# Side-chain swaps in a minibinder against a DUF2750 domain-containing protein

A phenylalanine on a strand of the target, a DUF2750 domain-containing protein, lay at the heart of the site studied here, with other nonpolar residues nearby and acidic ones around the margin. All structures and binding outcomes below were predicted by computation, and none came from an assay.

Target sequence: MKINIQEIENVSKLNPFDRYNYFIKKLADFEIFYTLKNENDNYVISELENHQLFPIWNFKEFAELCLIDEWKNYKITELSLDDFQDEIIDLISNENYLLNVFPVGLKTGFVVDLEEFIHDLKEELDKY

Starting design, a 79-residue minibinder: MSGLRDRGGEYAFFALFHLEHRKKILEEIERNGLSEEEADEFYRILYRMIKEMSDEEFEEARRRADEFLRKVVEELRRQ

In silico complex, binder last:
Amino acid sequence: MKINIQEIENVSKLNPFDRYNYFIKKLADFEIFYTLKNENDNYVISELENHQLFPIWNFKEFAELCLIDEWKNYKITELSLDDFQDEIIDLISNENYLLNVFPVGLKTGFVVDLEEFIHDLKEELDKY
Amino acid sequence: MSGLRDRGGEYAFFALFHLEHRKKILEEIERNGLSEEEADEFYRILYRMIKEMSDEEFEEARRRADEFLRKVVEELRRQ
């Protein structure tokens, strides 16, 4: 799945809320998303105050914009909605992570807990 | 934990405020009967107002969220 340069530029400039809406729509439509793993094959988690954030993107090209500084060598990892159901929900629940939806470069995305993310996703999925 | 540095005021502040006050945000939207388009604009105004805050202004807004959210509605209605 591929996205052109103009869309990358336009979407990357949106505020976090509009990027979140874009993310939810694309995830419901294409049923895949991306995150990061380190060289030890562990998911990459960032911190904001006392919160631990699990980053997600809807296209590889957006995750690539965040591969800078200490993150430059992390691996972009594709996940399906089945992976989310079977693995990621449990991971986030057990570790008490929050979702960092669609960060761009050094800009924080829309931070949401698992319960509200699932609610928003289910609402979008019910449209199809 | 290694991670992205989320220390920019305009980006971190919005994330923290939304995380901490999502319920109040949704209640304000519902209480004012905002349409879907008005709710989207509410979030855009919220983001804009927060990203311009100093640290002291943000701490006051996060502490007195009900008062701040009312100001966001007032700004929405002016536009």

That phenylalanine was the target's Phe110. The binder laid its first helix across it, set its second helix against the target's Asn15 to Asp18, and extended an N-terminal loop toward the target's Glu47 and Trp71. Each mutant was compared with the parent sequence, meaning the best design up to that point.

## 1. Mutant L19F

The L19F mutant was predicted to bind the target less avidly than the parent sequence. In the binder's first helix, Leu19 had rested against the target's His51, Leu98 and Val111. Phenylalanine kept His51 and Leu98 but lost Val111, suggesting that a flat ring fitted this patch less well than a branched aliphatic chain. New hydrogen bonds from the binder's loop did not compensate, and the swap was dropped.

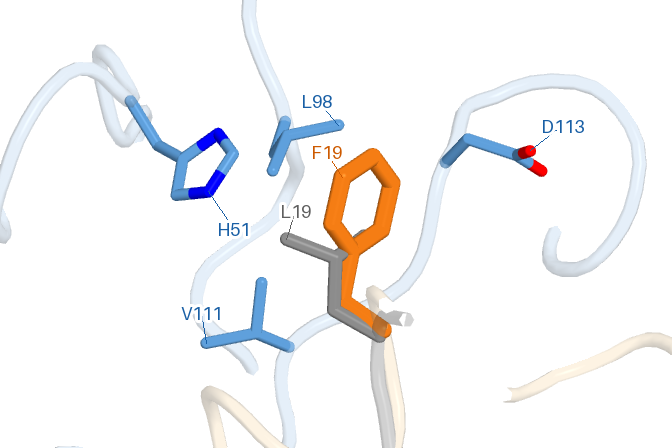
The L19F swap beside the target's His51, Leu98 and Val111, with the old side chain in gray, the new one in orange and target residues in blue. In every panel, a dashed line is a polar contact in that particular model; the discussion ignores those that don't recur across predictions.

## 2. Mutant D6Y

Under D6Y, predicted binding was better. The binder's loop residue Asp6 had touched only the target's Thr108, to which it hydrogen-bonded. Tyrosine lay against the target's Ser46, Leu53, Leu106, Lys107 and Thr108, hydrogen-bonded to Asn100, and paired its backbone with that of Glu47. The neighboring binder residue Arg5 also gained a salt bridge to that glutamate. The large ring probably anchored the loop by filling space that aspartate could not. This mutant became the parent sequence.

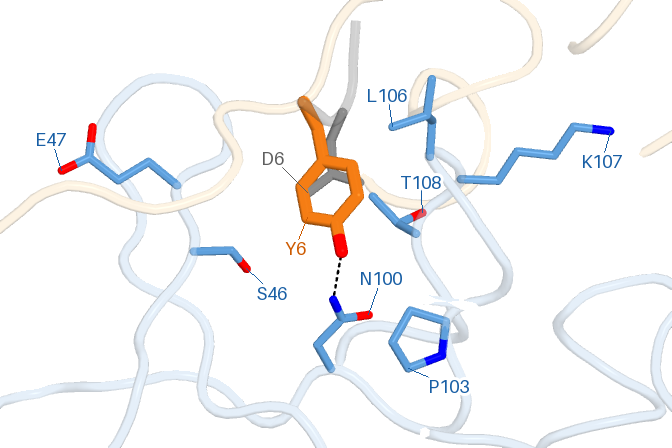
The D6Y swap among the target's Ser46, Glu47, Asn100, Leu106, Lys107 and Thr108.

## 3. Mutant S2E, L4F, E10A, H18Y

Set against the parent sequence, the mutant carrying S2E, L4F, E10A and H18Y was predicted to bind far more weakly. Binder positions 2, 4 and 10 all lost steady contact, giving up links to the target's Tyr74, Glu47 and Trp71 and a salt bridge to Lys107. In the first helix, the binder's Tyr18 still met the target's Phe110 and added a hydrogen bond to Glu116. The loop's loosened hold was the likelier cause, although no single swap could be blamed, and none was kept.

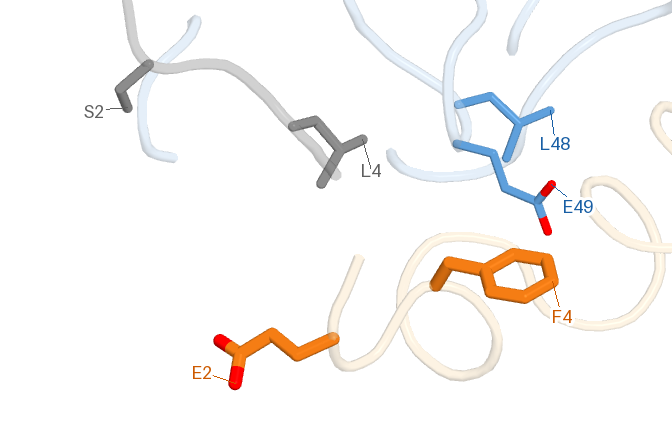
The L4F and S2E swaps with the target's Leu48 and Glu49, the old binder superimposed on the new pose.

## 4. Mutant E10L, L16F

When E10L and L16F were evaluated together, the result was a much looser predicted binder. Leucine could not replace the salt bridge from the binder's Glu10 to the target's Lys107, and the loop also lost bonds to the target's Glu47 and Glu49. The binder's Phe16 met the target's Leu48 and Glu49, as Leu16 had. Removal of Glu10 had again accompanied a large decline, though never as the only change. The parent sequence stood.

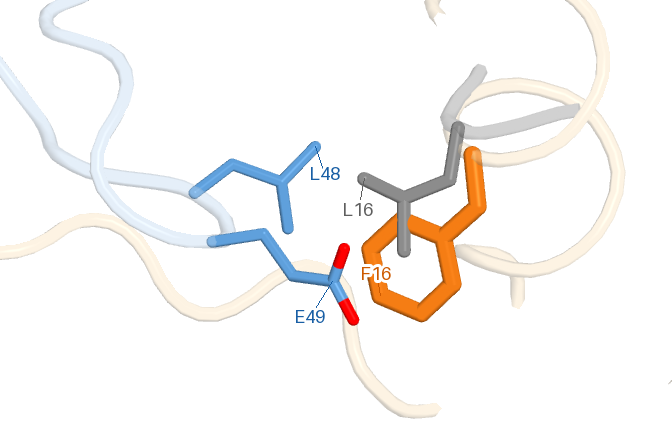
The L16F swap next to the target's Leu48 and Glu49.

## 5. Mutant A12W

Under A12W, predicted affinity fell steeply. Ala12, in the binder's first helix, had only grazed the target's Leu48 and Thr108. Tryptophan pressed against Leu48, but the binder's Tyr11 lost a backbone hydrogen bond to the target's Thr108, and its Arg5 lost contacts with the target's Glu47 and Glu49. The bulky indole seemed to crowd a tight space at its neighbors' expense, and alanine was retained.

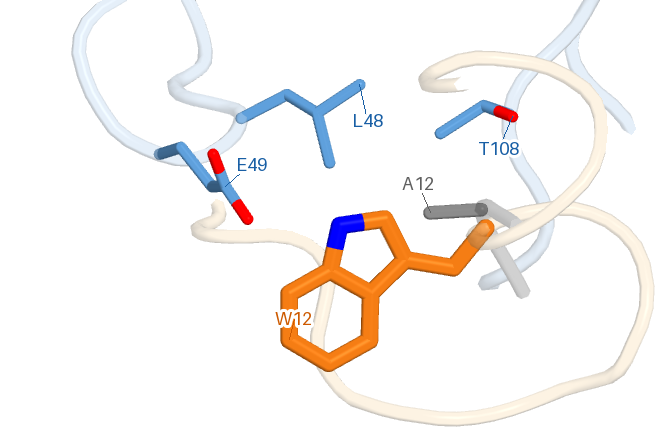
The A12W swap near the target's Leu48, Glu49 and Thr108.

## 6. Mutant L4F, F14L

The mutant combining L4F and F14L was expected to bind far less avidly than the parent sequence. In the loop, the binder's Phe4 kept leucine's contacts and added the target's Ser46, Glu70 and Leu106. In the first helix, however, Phe14 had lain against the target's Pro16 and Phe110, whereas Leu14 reached only Pro16. Loss of the contact between aromatic rings was the more plausible cause. Both swaps were discarded.

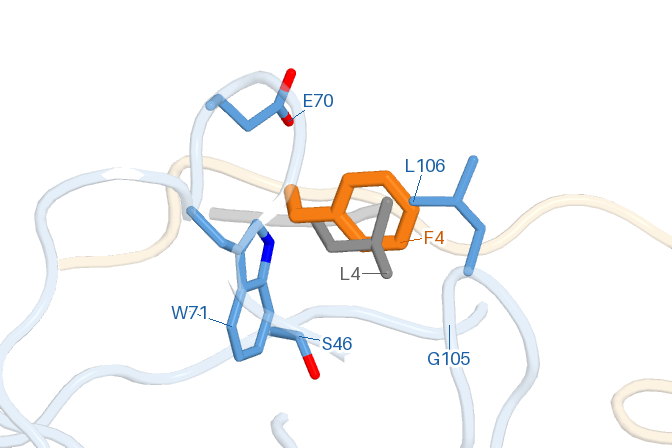
The L4F swap with the target's Ser46, Glu70, Trp71 and Leu106.

## 7. Mutant L19E

Under L19E, predicted binding was much worse. The binder's Leu19 had covered the target's His51 and Leu98, but with glutamate there the complex could not be modelled reliably, so no new contacts could be described. Placing a charge on this largely nonpolar patch would presumably cost hydration with little in return. The swap was not carried forward.

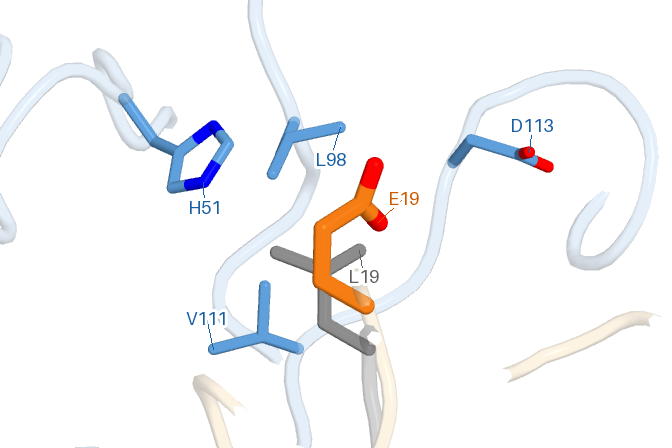
The L19E swap with the target's His51, Leu98, Val111 and Asp113.

## 8. Mutant Y6L, Y11F

Compared with the parent sequence, the mutant with Y6L and Y11F bound far more weakly in the prediction. The binder's Leu6 merely brushed the target's Leu106 and Thr108, forfeiting tyrosine's broad packing and hydrogen bonds, and the binder's Arg5 let go of the target's Glu47. Phe11, in the first helix, touched the target's Pro16, Lys107 and Thr108 but lacked Tyr11's backbone bonds to Thr108. The decline was consistent with Tyr6 anchoring the loop, although the swaps were not separated. Neither was kept.

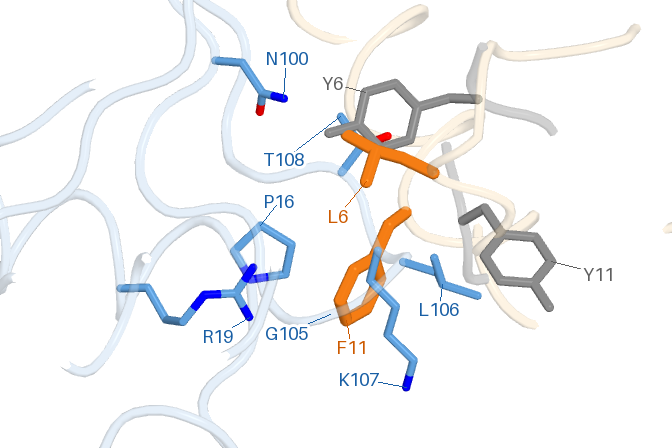
The Y6L and Y11F swaps among the target's Pro16, Asn100, Leu106, Lys107 and Thr108.

## 9. Mutant L4Q, A12G, F14Q, Y47H

Evaluated as a group, L4Q, A12G, F14Q and Y47H gave a looser predicted binder. The binder's Gln4 and Gly12 reproduced the old contacts, but its Gln14 no longer engaged the target's Pro16 or Phe110. In the second helix, His47 kept the target's Pro16 and exchanged Asn15 for Phe110. Together with new hydrogen bonds from the binder's Glu10 and His18, that may have softened the loss of the ring at position 14. The parent sequence was unchanged.

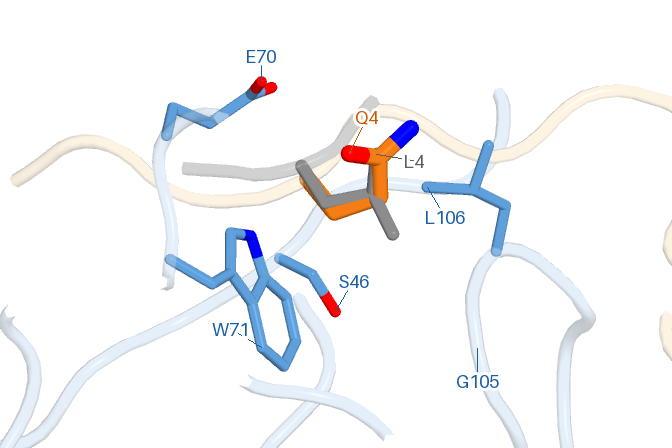
The L4Q swap beside the target's Ser46, Glu70, Trp71 and Leu106.

## 10. Mutant S2R, L19I

Under S2R and L19I, predicted affinity went up. The binder's Arg2 replaced serine's backbone hydrogen bond to the target's Tyr74 with a salt bridge to Glu47. Its Ile19 held the target's His51 and Leu98 and recovered Val111, which leucine had ceased to touch in the parent sequence. Both changes made chemical sense, a cation at an acidic edge and an aliphatic chain on a nonpolar patch, but their contributions could not be separated. The pair entered the new parent sequence.

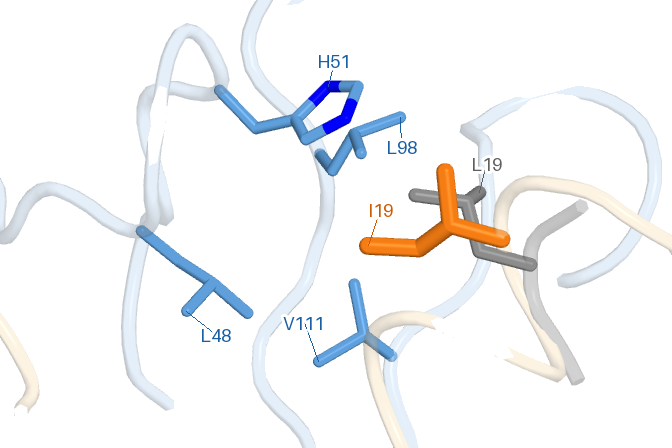
The L19I swap against the target's Leu48, His51, Leu98 and Val111.

## 11. Mutant L4F

The L4F mutant was predicted to bind about as well as the parent sequence. The binder's Phe4 preserved the backbone bond to the target's Glu47 and the contact with Trp71, losing only Glu70. This tolerance, although seen in a later background, pointed to F14L as the main liability in mutant 6. Leucine stayed at position 4.

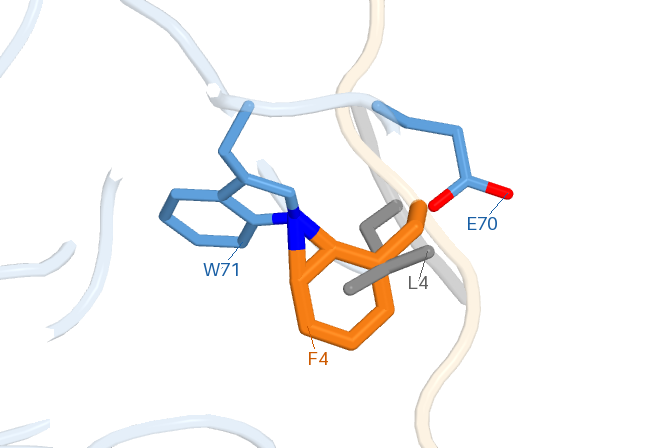
The L4F swap beside the target's Glu70 and Trp71.

## 12. Mutant Y43F

Under Y43F, predicted binding was worse. Tyr43, in the binder's second helix, had packed against the target's Phe17 and Phe110, and phenylalanine did the same. The contacts therefore did not explain why removing the hydroxyl was costly. The swap was dropped.

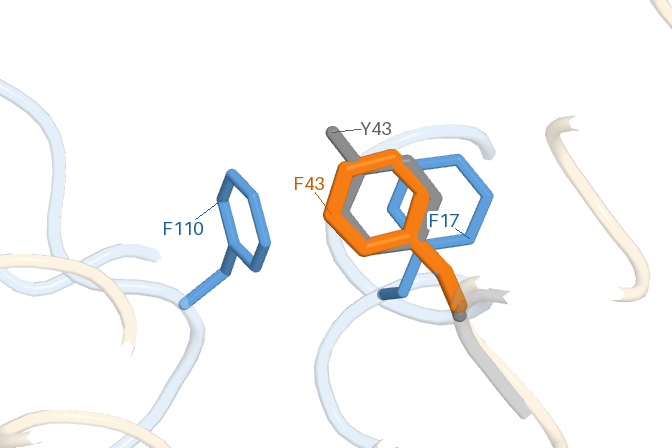
The Y43F swap with the target's Phe17 and Phe110.

## 13. Mutant R22H

The R22H mutant and the parent sequence were predicted to bind about equally. Arg22, in the binder's first helix, had formed a salt bridge with the target's Glu116, which the shorter histidine scarcely reached. That bridge evidently contributed little, perhaps because water competed for both charges. Arginine remained in place.

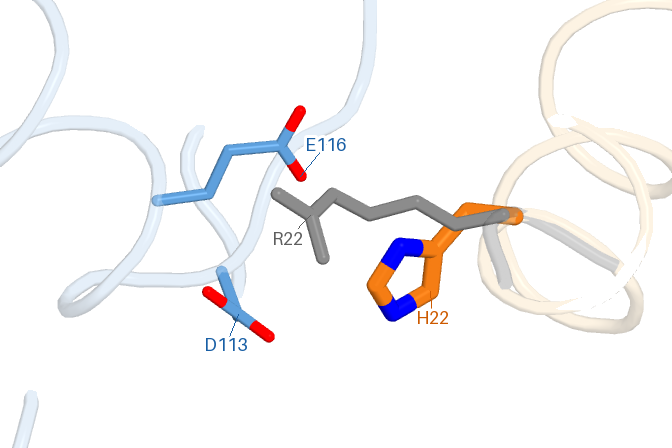
The R22H swap near the target's Asp113 and Glu116.

## 14. Mutant Y43S, R44Y

The pairing of Y43S with R44Y yielded a far looser predicted binder. In the second helix, the binder's small Ser43 kept the target's Phe17 but lost Phe110. Its Tyr44 gave up arginine's salt bridge to the target's Asp18 and only skimmed Asn15. Packing by the binder's Ala12, Phe14 and Ala15 also diminished, suggesting that the second helix helped seat the first. Either swap could have been responsible, and neither was kept.

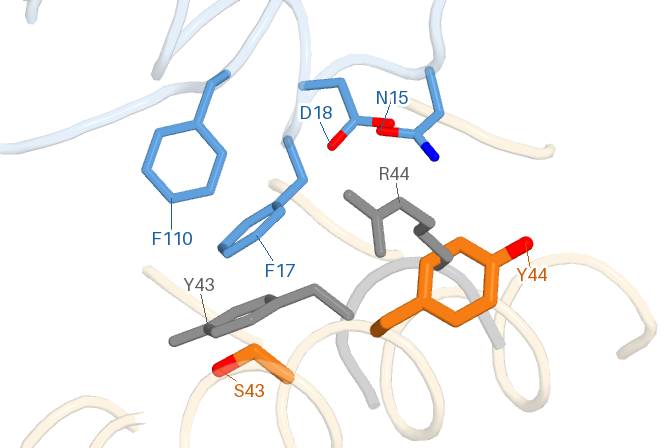
The Y43S and R44Y swaps facing the target's Asn15, Phe17, Asp18 and Phe110.

## 15. Mutant L16P, D40E

Under L16P and D40E, predicted affinity dropped sharply. The binder's Pro16 still touched the target's Leu48 and Glu49, and its Glu40, like Asp40, touched the target's Phe17. However, the binder's Tyr11 and Ala15 lost contacts with the target's Thr108. Proline lacks the amide hydrogen that a helix needs and may have distorted the first helix, although it was not tested alone. The parent sequence was retained.

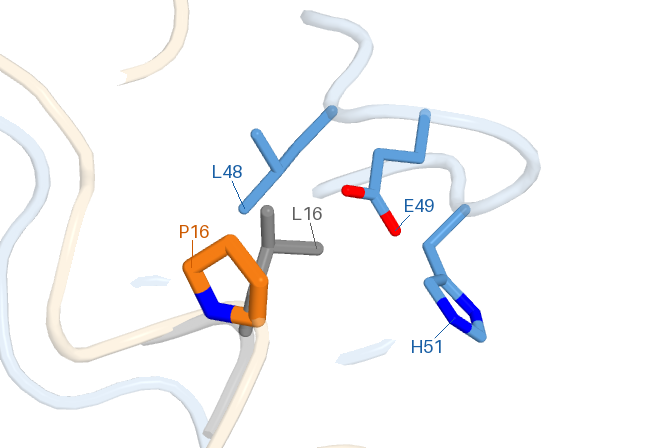
The L16P swap beside the target's Leu48, Glu49 and His51.

## 16. Mutant G3A, Y11D, Y43M, A65P

The mutant bearing G3A, Y11D, Y43M and A65P was predicted to bind more avidly than the parent sequence. The binder's Ala3 lost glycine's backbone bond to the target's Ile45, and its Asp11 traded the target's Leu106, Lys107 and Thr108 for Pro16. Met43 preserved packing on the target's Phe17 and Phe110, showing that these contacts needed no ring, while binder position 65 stayed clear of the target.

Elsewhere, the binder's Phe14 gained the target's Phe17 and its His18 gained the target's Val112, even as the loop shed contacts. Closer seating of the first helix may have outweighed those losses, but no individual swap could be credited. All four were carried forward.

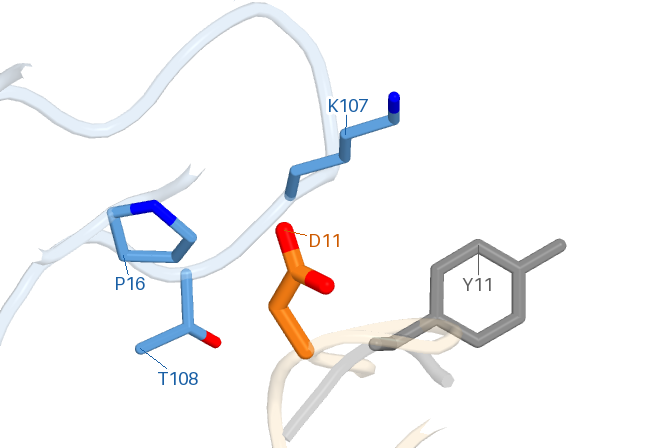
The Y11D swap with the target's Pro16, Lys107 and Thr108, the old binder superimposed on the new pose.

## The final design

Mutant 16 was the best design overall. It carried S2R, G3A, D6Y, Y11D, L19I, Y43M and A65P, and was predicted to bind far better than the starting design.

Final sequence: MRALRYRGGEDAFFALFHIEHRKKILEEIERNGLSEEEADEFMRILYRMIKEMSDEEFEEARRRPDEFLRKVVEELRRQ

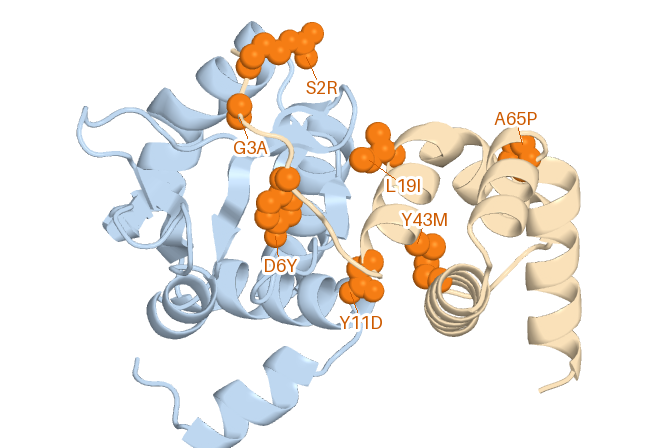
The whole final complex, with the target in pale blue, the binder in pale orange and the side chains that differ from the start as orange spheres.

## What the predictions favored for this target

The final interface was confidently modelled and rested mainly on the binder's first two helices. The predictions favored an aromatic ring at binder position 14, against the target's Pro16, Phe17 and Phe110, and a branched aliphatic chain at 19, against the target's His51, Leu98 and Val111. They favored a small residue at 12, and tyrosine or methionine at 43. The binder's Ala15, Leu16, His18 and Tyr47 completed this surface.

At the margin, the predictions favored keeping the binder's Glu10 and Arg44 opposite the target's Lys107 and Asp18, although neither was tested alone. Binder positions 4 and 22 tolerated change. Tyrosine at 6 gave a clear predicted gain, but the loop ahead of Glu10 was absent from the final model's firm contacts, so its eventual role was less certain.

The swaps to avoid were a charge or a ring at 19, a bulky side chain at 12 and phenylalanine at 43. Evidence from combined swaps also argued against losing the ring at 14 or placing proline within the first helix.